Interviewer: What surface does this binder cover? The target is a MarR family protein from Occultella: MTEPNDSPTDPVDAIERDWHRERPDLDVSSIAVITRIRRTAKLLRLRRSRLLRGLGTDDATLDLLSTIRRSGPPYELTPGQLAERTLVTSGAVSQRLTRAEAAALVTRRTSTRDSRSVVVALTPAGQDLLEATVTALFADEEATLAGFAAADRSAFVDLLRRYLDTLGSLEE

The starting design is an 82-residue minibinder: GKTLQQIYNEALDYVDARIEKIAKERGDSPLQVENLLEDGLDYLEAKFEKFEAEKAEDGSMTVDEFEQKMENAADEFLEANQ

Here is the predicted structure of the unmutated complex.
């Protein structure tokens, strides 16, 4: 017969119980928080991957298109600016651009004043895909948060912000 | 013909469906399933990037050859995890 339990149990509870059993000498209570954070990140990553696949795209393409869009009118950047803003290697940028251009999501053109310069711009199809993808992503994220009361959601943001600040300070 | 993006996304969908089938048959826990799904995603992302770079360097690699390499990678992952 199991003991009474006032709250739901989940697989992370089992991990905590196992470690408490195997190392009763250790305080393993961090598992309740840290392992759930790690599981949450994994589940969100898997969910995002499935959503993007259903839209015929991926994270690398989304990152590329959104970076160009956030640069403002006329929505064009050089490959070097893209590498700097996306924080990936120039080789990775080149591969992402080749794929996006083949999908007609971006176009390349040489500058008329500097024939050695190439600029990358969103096509109408690239703009449409980006808008649909961003709309779907934020709608999905809101759906995953819909069960929180407003006060609980605000408290969650505050606790996460404070913990991130703590982790950032420790890395100094 | 298929794009590299379609090939990649199809490989991901295939691996996910096969992991869920294998996991159901084995009685894997939710955490074990989640770990396998993430491992499959990591594996295929790395393979996609590798093969994409190889295709860019080797002008003779066809889209069909790229697809075969991605399919092989998916099957290798699944074989290792059965």
């Amino acid at each position: 017969m199991t003991e009474p339990n006032d709250s739901p149990t989940d697989p992370v509870d089992a991990i905590e119980r196992d470690w408490h059993r195997e190392r009763p000498d250790l305080d393993v209570s961090s598992i309740a928080v840290i392992t759930r954070i790690r599981r949450t990140a994994k589940l969100l990553r898997l969910r995002r991957s499935r959503l993007l696949r259903g839209l015929g795209t991926d994270d690398a393409t989304l990152d590329l298109l959104s970076t160009i869009r956030r640069s403002g009118p006329p929505y064009e950047l050089t490959p070097g600016q893209l590498a700097e803003r996306t924080l990936v290697t120039s080789g990775a940028v080149s591969q992402r651009l080749t794929r996006a251009e083949a999908a007609a999501l971006v176009t390349r053109r040489t500058s008329t004043r500097d024939s050695r310069s190439v600029v990358v711009a969103l096509t109408p199809a690239g703009q449409d895909l980006l808008e649909a993808t961003v709309t779907a992503l934020f709608a999905d994220e809101e759906a995953t948060l819909a069960g929180f009361a407003a006060a609980d959601r605000s408290a969650f943001v505050d606790l996460l912000r404070r913990y991130l600040d703590t982790l950032g300070s420790l890395e100094e | 013909g298929k794009t590299l993006q379609q090939i990649y996304n199809e490989a991901l969908d295939y691996v996910d469906a096969r992991i869920e089938k294998i996991a159901k048959e084995r009685g894997d826990s939710p955490l074990q399933v989640e770990n396998l799904l993430e491992d499959g995603l990591d594996y295929l992302e790395a393979k996609f990037e590798k093969f994409e770079a190889e295709k860019a360097e080797d002008g003779s690699m066809t889209v069909d050859e790229f697809e075969q390499k991605m399919e092989n990678a998916a099957d290798e992952f699944l074989e290792a995890n059965q």

Designer: It covers a mostly helical, positively charged surface. The binder's second helix runs along target R39, K42 and R45 toward R99, while its first meets R53 and the loop around D58. Every structure and binding outcome here is a computed prediction, not a measurement.

Interviewer: Is E34I worth pursuing for binding?

Designer: No, it is predicted to bind worse. Binder E34, in the second helix, forms a salt bridge with target R39 and rests against L43. Isoleucine touches target K42 and L43 but cannot pair with the arginine, which probably explains the loss.

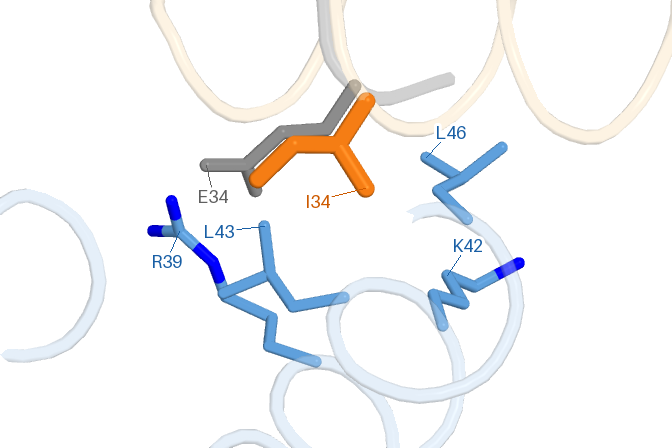
E34I near target R39, K42, L43 and L46, with the old side chain gray, the new one orange and target residues blue. Each close-up shows one of several predicted models, with close polar atoms joined by dashes; the text follows the consensus of the predictions, so the two can differ.

Interviewer: Is L31Q+L37M+F48E a stronger binder than the parent sequence?

Designer: No, far weaker in the prediction. Binder L31 nestles against target P11, I15 and R39, whereas polar glutamine keeps only P11. M37 still meets target L46, and E48 trades nonpolar contact with target R99 for a salt bridge. Lost packing at 31 is a plausible cause, but it isn't isolated.

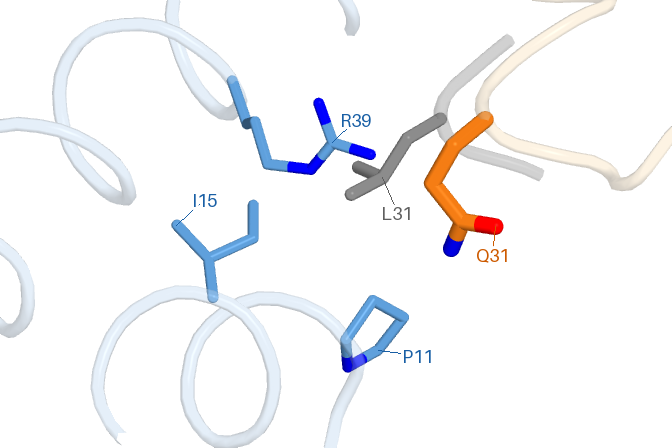
L31Q beside target P11, I15 and R39.

Interviewer: Does E34P+E52N do anything to binding?

Designer: Yes, it greatly weakens predicted binding. Both mutations remove acids that pair with target arginines, R39 and R99, and proline can disrupt a helix. The variant cannot be placed reliably, so its contacts are unknown.

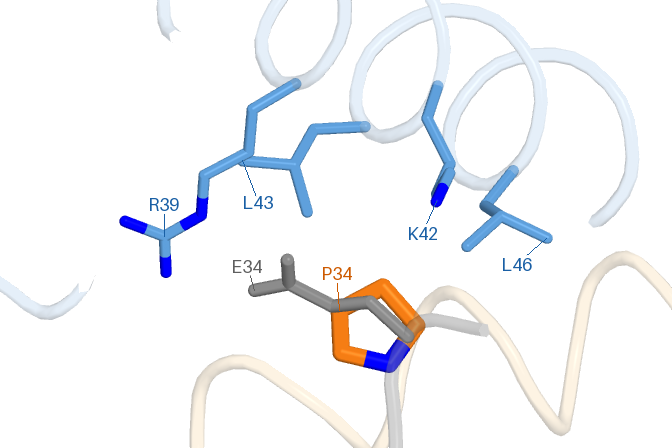
E34P laid onto the parent's pose, near target R39, K42, L43 and L46.

Interviewer: Before I order N35D+E49D+E57K, does it hurt binding?

Designer: No, it is predicted to help, and becomes the parent sequence. Binder D35 turns a hydrogen bond with target K42 into a salt bridge. E49 only grazes target Q95, while D49 bonds to it through the backbone and pairs with R99. Binder E52 also gains a hydrogen bond to Q95, and position 57 stays off the interface. Better charge pairing may be responsible, though no single mutation can take the credit.

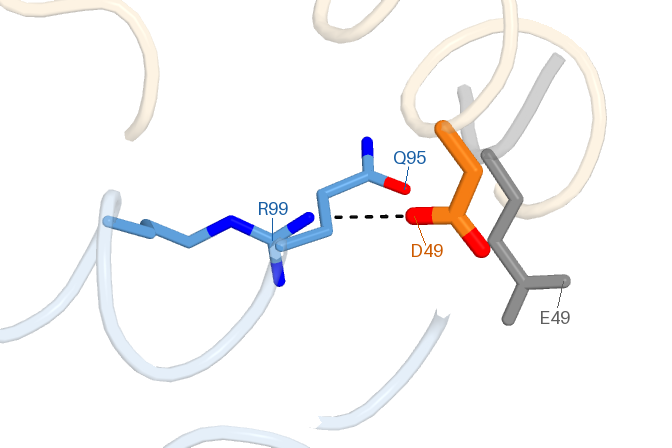
E49D with target Q95 and R99.

Interviewer: How does E34K affect the favourability of binding?

Designer: It drops sharply in the prediction, leaving no dependable bound arrangement. Lysine puts a positive charge where glutamate paired with target R39. Repulsion would explain why this costs more than neutral isoleucine.

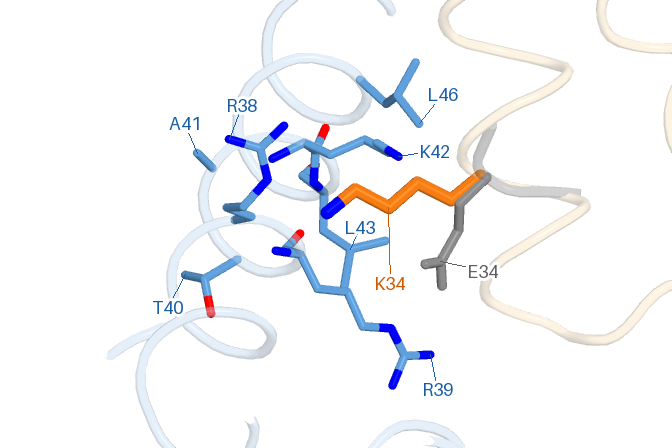
E34K laid onto the parent's pose, near target R38, R39, T40, A41, K42, L43 and L46.

Interviewer: Is Y8D+E38F worse at binding than the parent sequence?

Designer: Yes, it is expected to be much worse. Binder E38 forms salt bridges with target K42 and R45, and phenylalanine merely leans on them. In the first helix, Y8 brushes target D58, while D8 makes no lasting contact. Binder D49 also loses its bonds to Q95 and R99. I suspect the missing acid at 38, though either mutation could contribute.

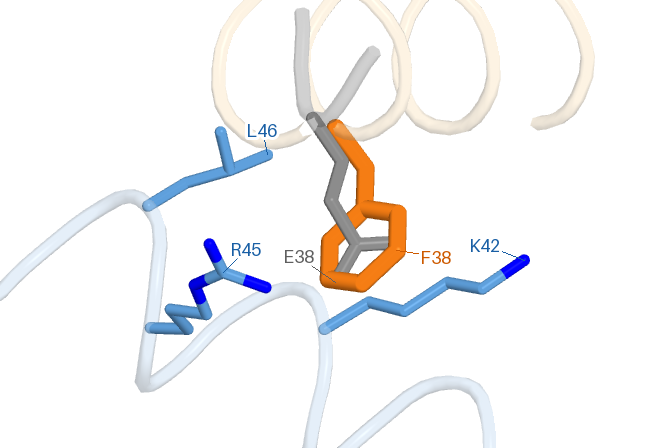
E38F against target K42, R45 and L46.

Interviewer: Is P30E+K50E worth pursuing?

Designer: Yes, predicted binding improves, so both mutations join the parent sequence. In the second helix, E30 keeps proline's contact with target P11 and adds a salt bridge to R39. Binder position 50 stays clear of the target, although its charge reversal could also suit this positive surface.

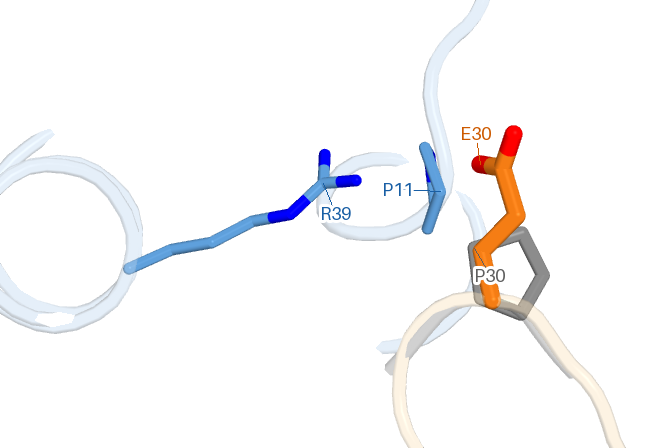
P30E beside target P11 and R39.

Interviewer: Does D49S bind more strongly than the parent sequence?

Designer: No, it is predicted to be about equivalent, so D49 stays. Serine loses the salt bridge to target R99, keeps the backbone bond to Q95 and adds another hydrogen bond there, while binder E52 loses its own. That salt bridge seems replaceable.

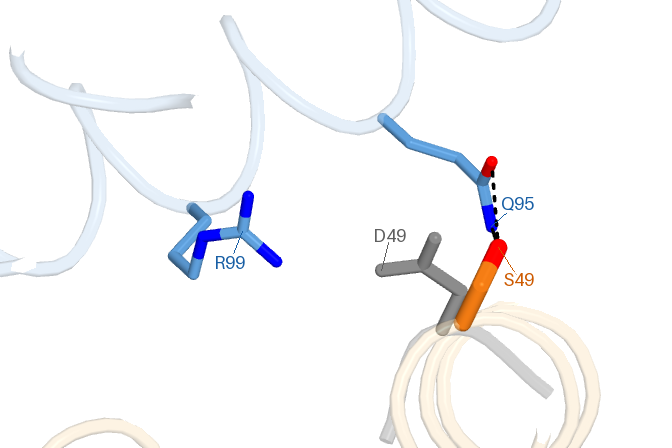
D49S with target Q95 and R99.

Interviewer: Does F48R change binding at all?

Designer: Yes, it strengthens predicted binding and is carried forward. Like phenylalanine, arginine lies against target R99, but it also forms a salt bridge with target D58. That gain apparently outweighs having a like charge close to R99.

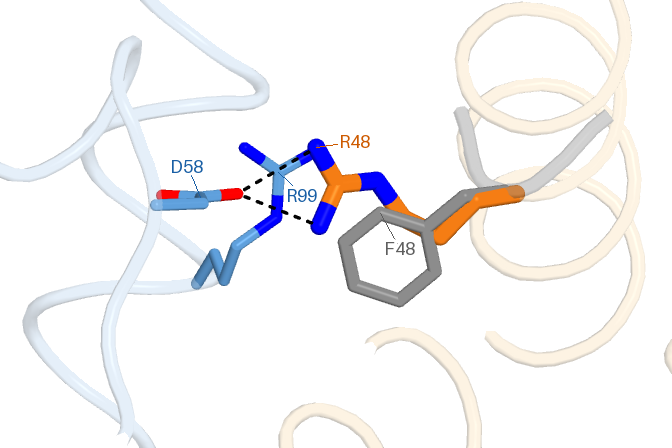
F48R with target D58 and R99.

Interviewer: Would L31E+E34D+E52P hurt binding?

Designer: Yes, predicted binding suffers badly, and the binder shifts position. E31 loses leucine's contacts with target P11 and I15. The shorter D34 still pairs with target R39 but touches L46 instead of L43. P52 gives up the salt bridge to target R99 and may distort the helix, and binder E30 loses its pairing with R39. The causes can't be separated.

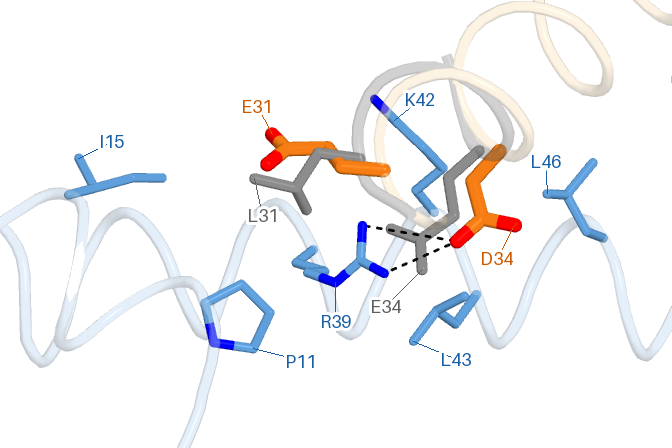
E34D and L31E near target P11, I15, R39, K42, L43 and L46.

Interviewer: What does G59P+S60D do to the favourability of binding?

Designer: It is essentially unaffected in the prediction, and the parent sequence stands. Both positions lie in a binder loop with no persistent target contact before or after.

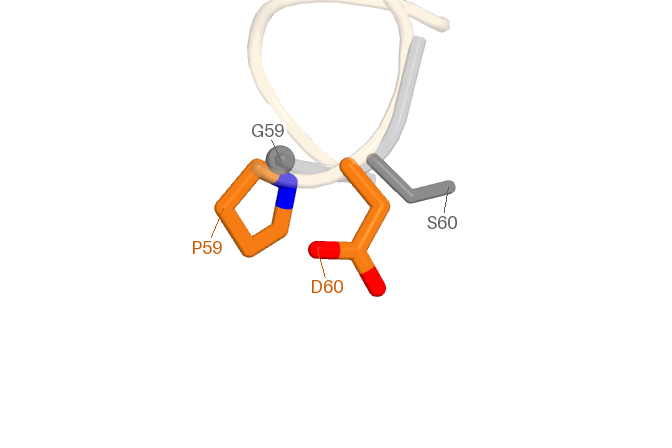
G59P and S60D, with no target residue close enough to draw.

Interviewer: Is V63T worse than the parent sequence?

Designer: No, its computed binding is about the same, so V63 remains. Neither valine nor the similarly shaped threonine engages the target from this spot in the third helix.

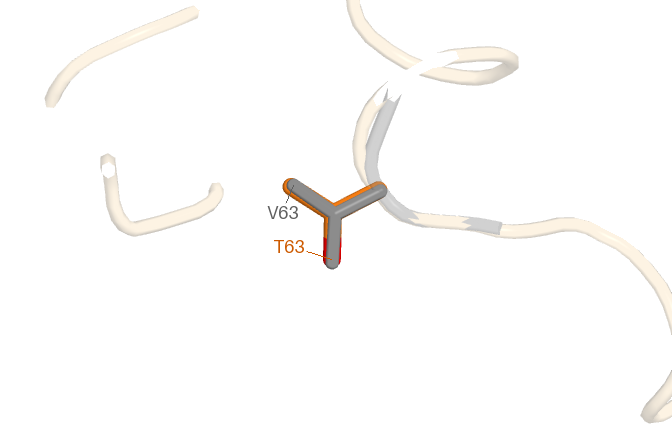
V63T, with no target residue close enough to draw.

Interviewer: Is N9I+D13A worth taking further?

Designer: No, it is predicted to bind worse. In the first helix, N9 hydrogen-bonds to the backbone of target T57, and D13 pairs with target R53. Both replacements touch R53, and isoleucine also reaches G56, but nonpolar contact seems a poor substitute for those bonds.

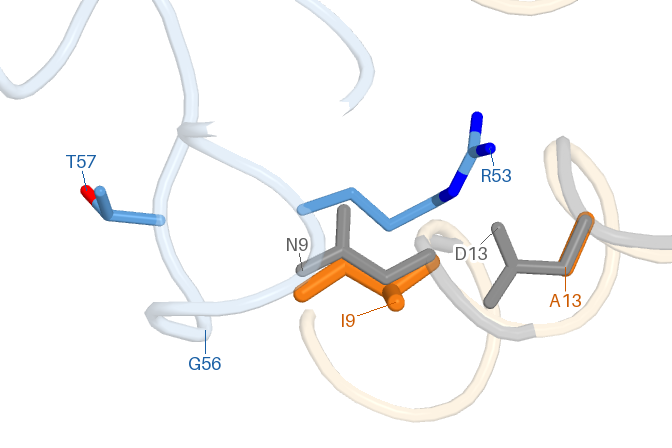
N9I and D13A near target R53, G56 and T57.

Interviewer: Is E38Q+R48W a stronger binder than the parent sequence?

Designer: No, it is modelled as far weaker. Glutamine resembles glutamate in shape but loses the salt bridges to target K42 and R45. Tryptophan rests on target D58 and R99 without arginine's charge pairing. The earlier F48R gain suggests that position 48 accounts for some of the drop.

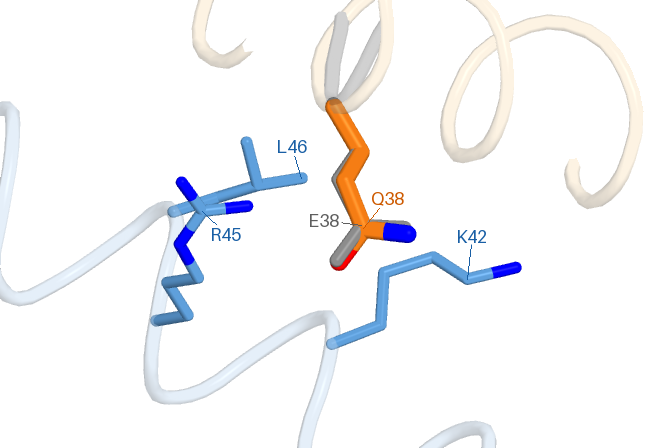
E38Q near target K42, R45 and L46.

Interviewer: Does E34W+D42N do anything to binding?

Designer: Yes, it weakens predicted binding. W34 keeps contact with target L43 but loses the salt bridge to R39, as does binder E30. N42 makes only a hydrogen bond to target R45, where aspartate made a salt bridge. Binder D16 and E20 gain pairings with target R50, apparently not enough to compensate.

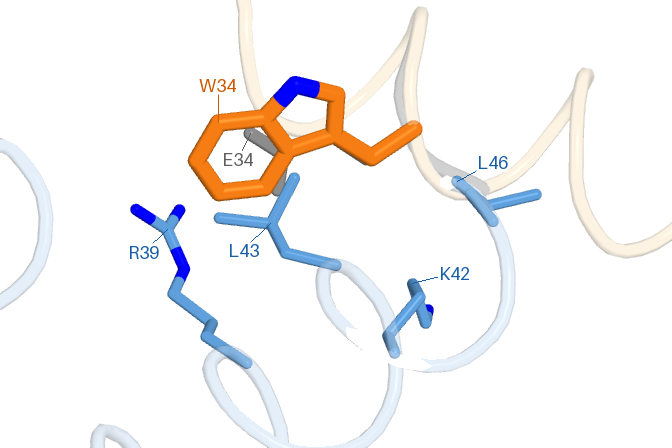
E34W near target R39, K42, L43 and L46.

Interviewer: Which design comes out best overall?

Designer: The one carrying P30E+N35D+F48R+E49D+K50E+E57K. It is predicted to bind far better than the start, with a confidently modelled interface.

Its sequence is: GKTLQQIYNEALDYVDARIEKIAKERGDSELQVEDLLEDGLDYLEAKRDEFEAEKAKDGSMTVDEFEQKMENAADEFLEANQ

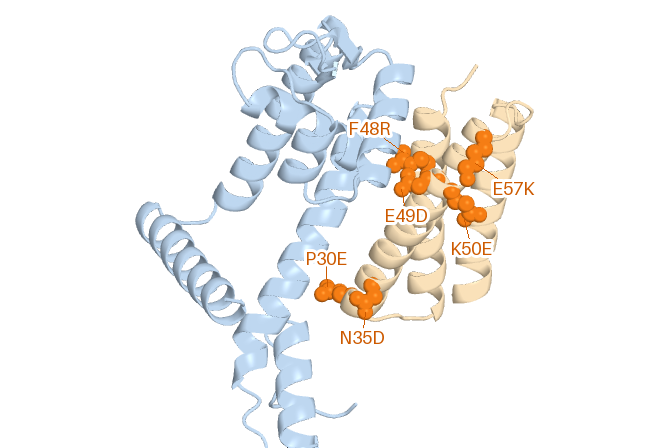
The final complex, with the target pale blue, the binder pale orange and side chains that differ from the start as orange spheres.

Interviewer: What does this target want from a binder?

Designer: The predictions favor an acidic second helix: binder E30 and E34 facing target R39, and D35, E38 and D42 facing K42 and R45. Further along, they favor R48 against target D58, with E52 beside R99, while position 49 accepts aspartate or serine. They also favor keeping binder L31 on the nonpolar patch at target P11 and I15, and N9 and D13 bonded to T57 and R53.

The clearest evidence comes from single mutations at 34 and 48, while support for most other positions comes from combinations. The predictions argue against removing or reversing the charge at 34, and more tentatively against neutralizing 38, making 31 polar or putting proline in the middle of the binding helix.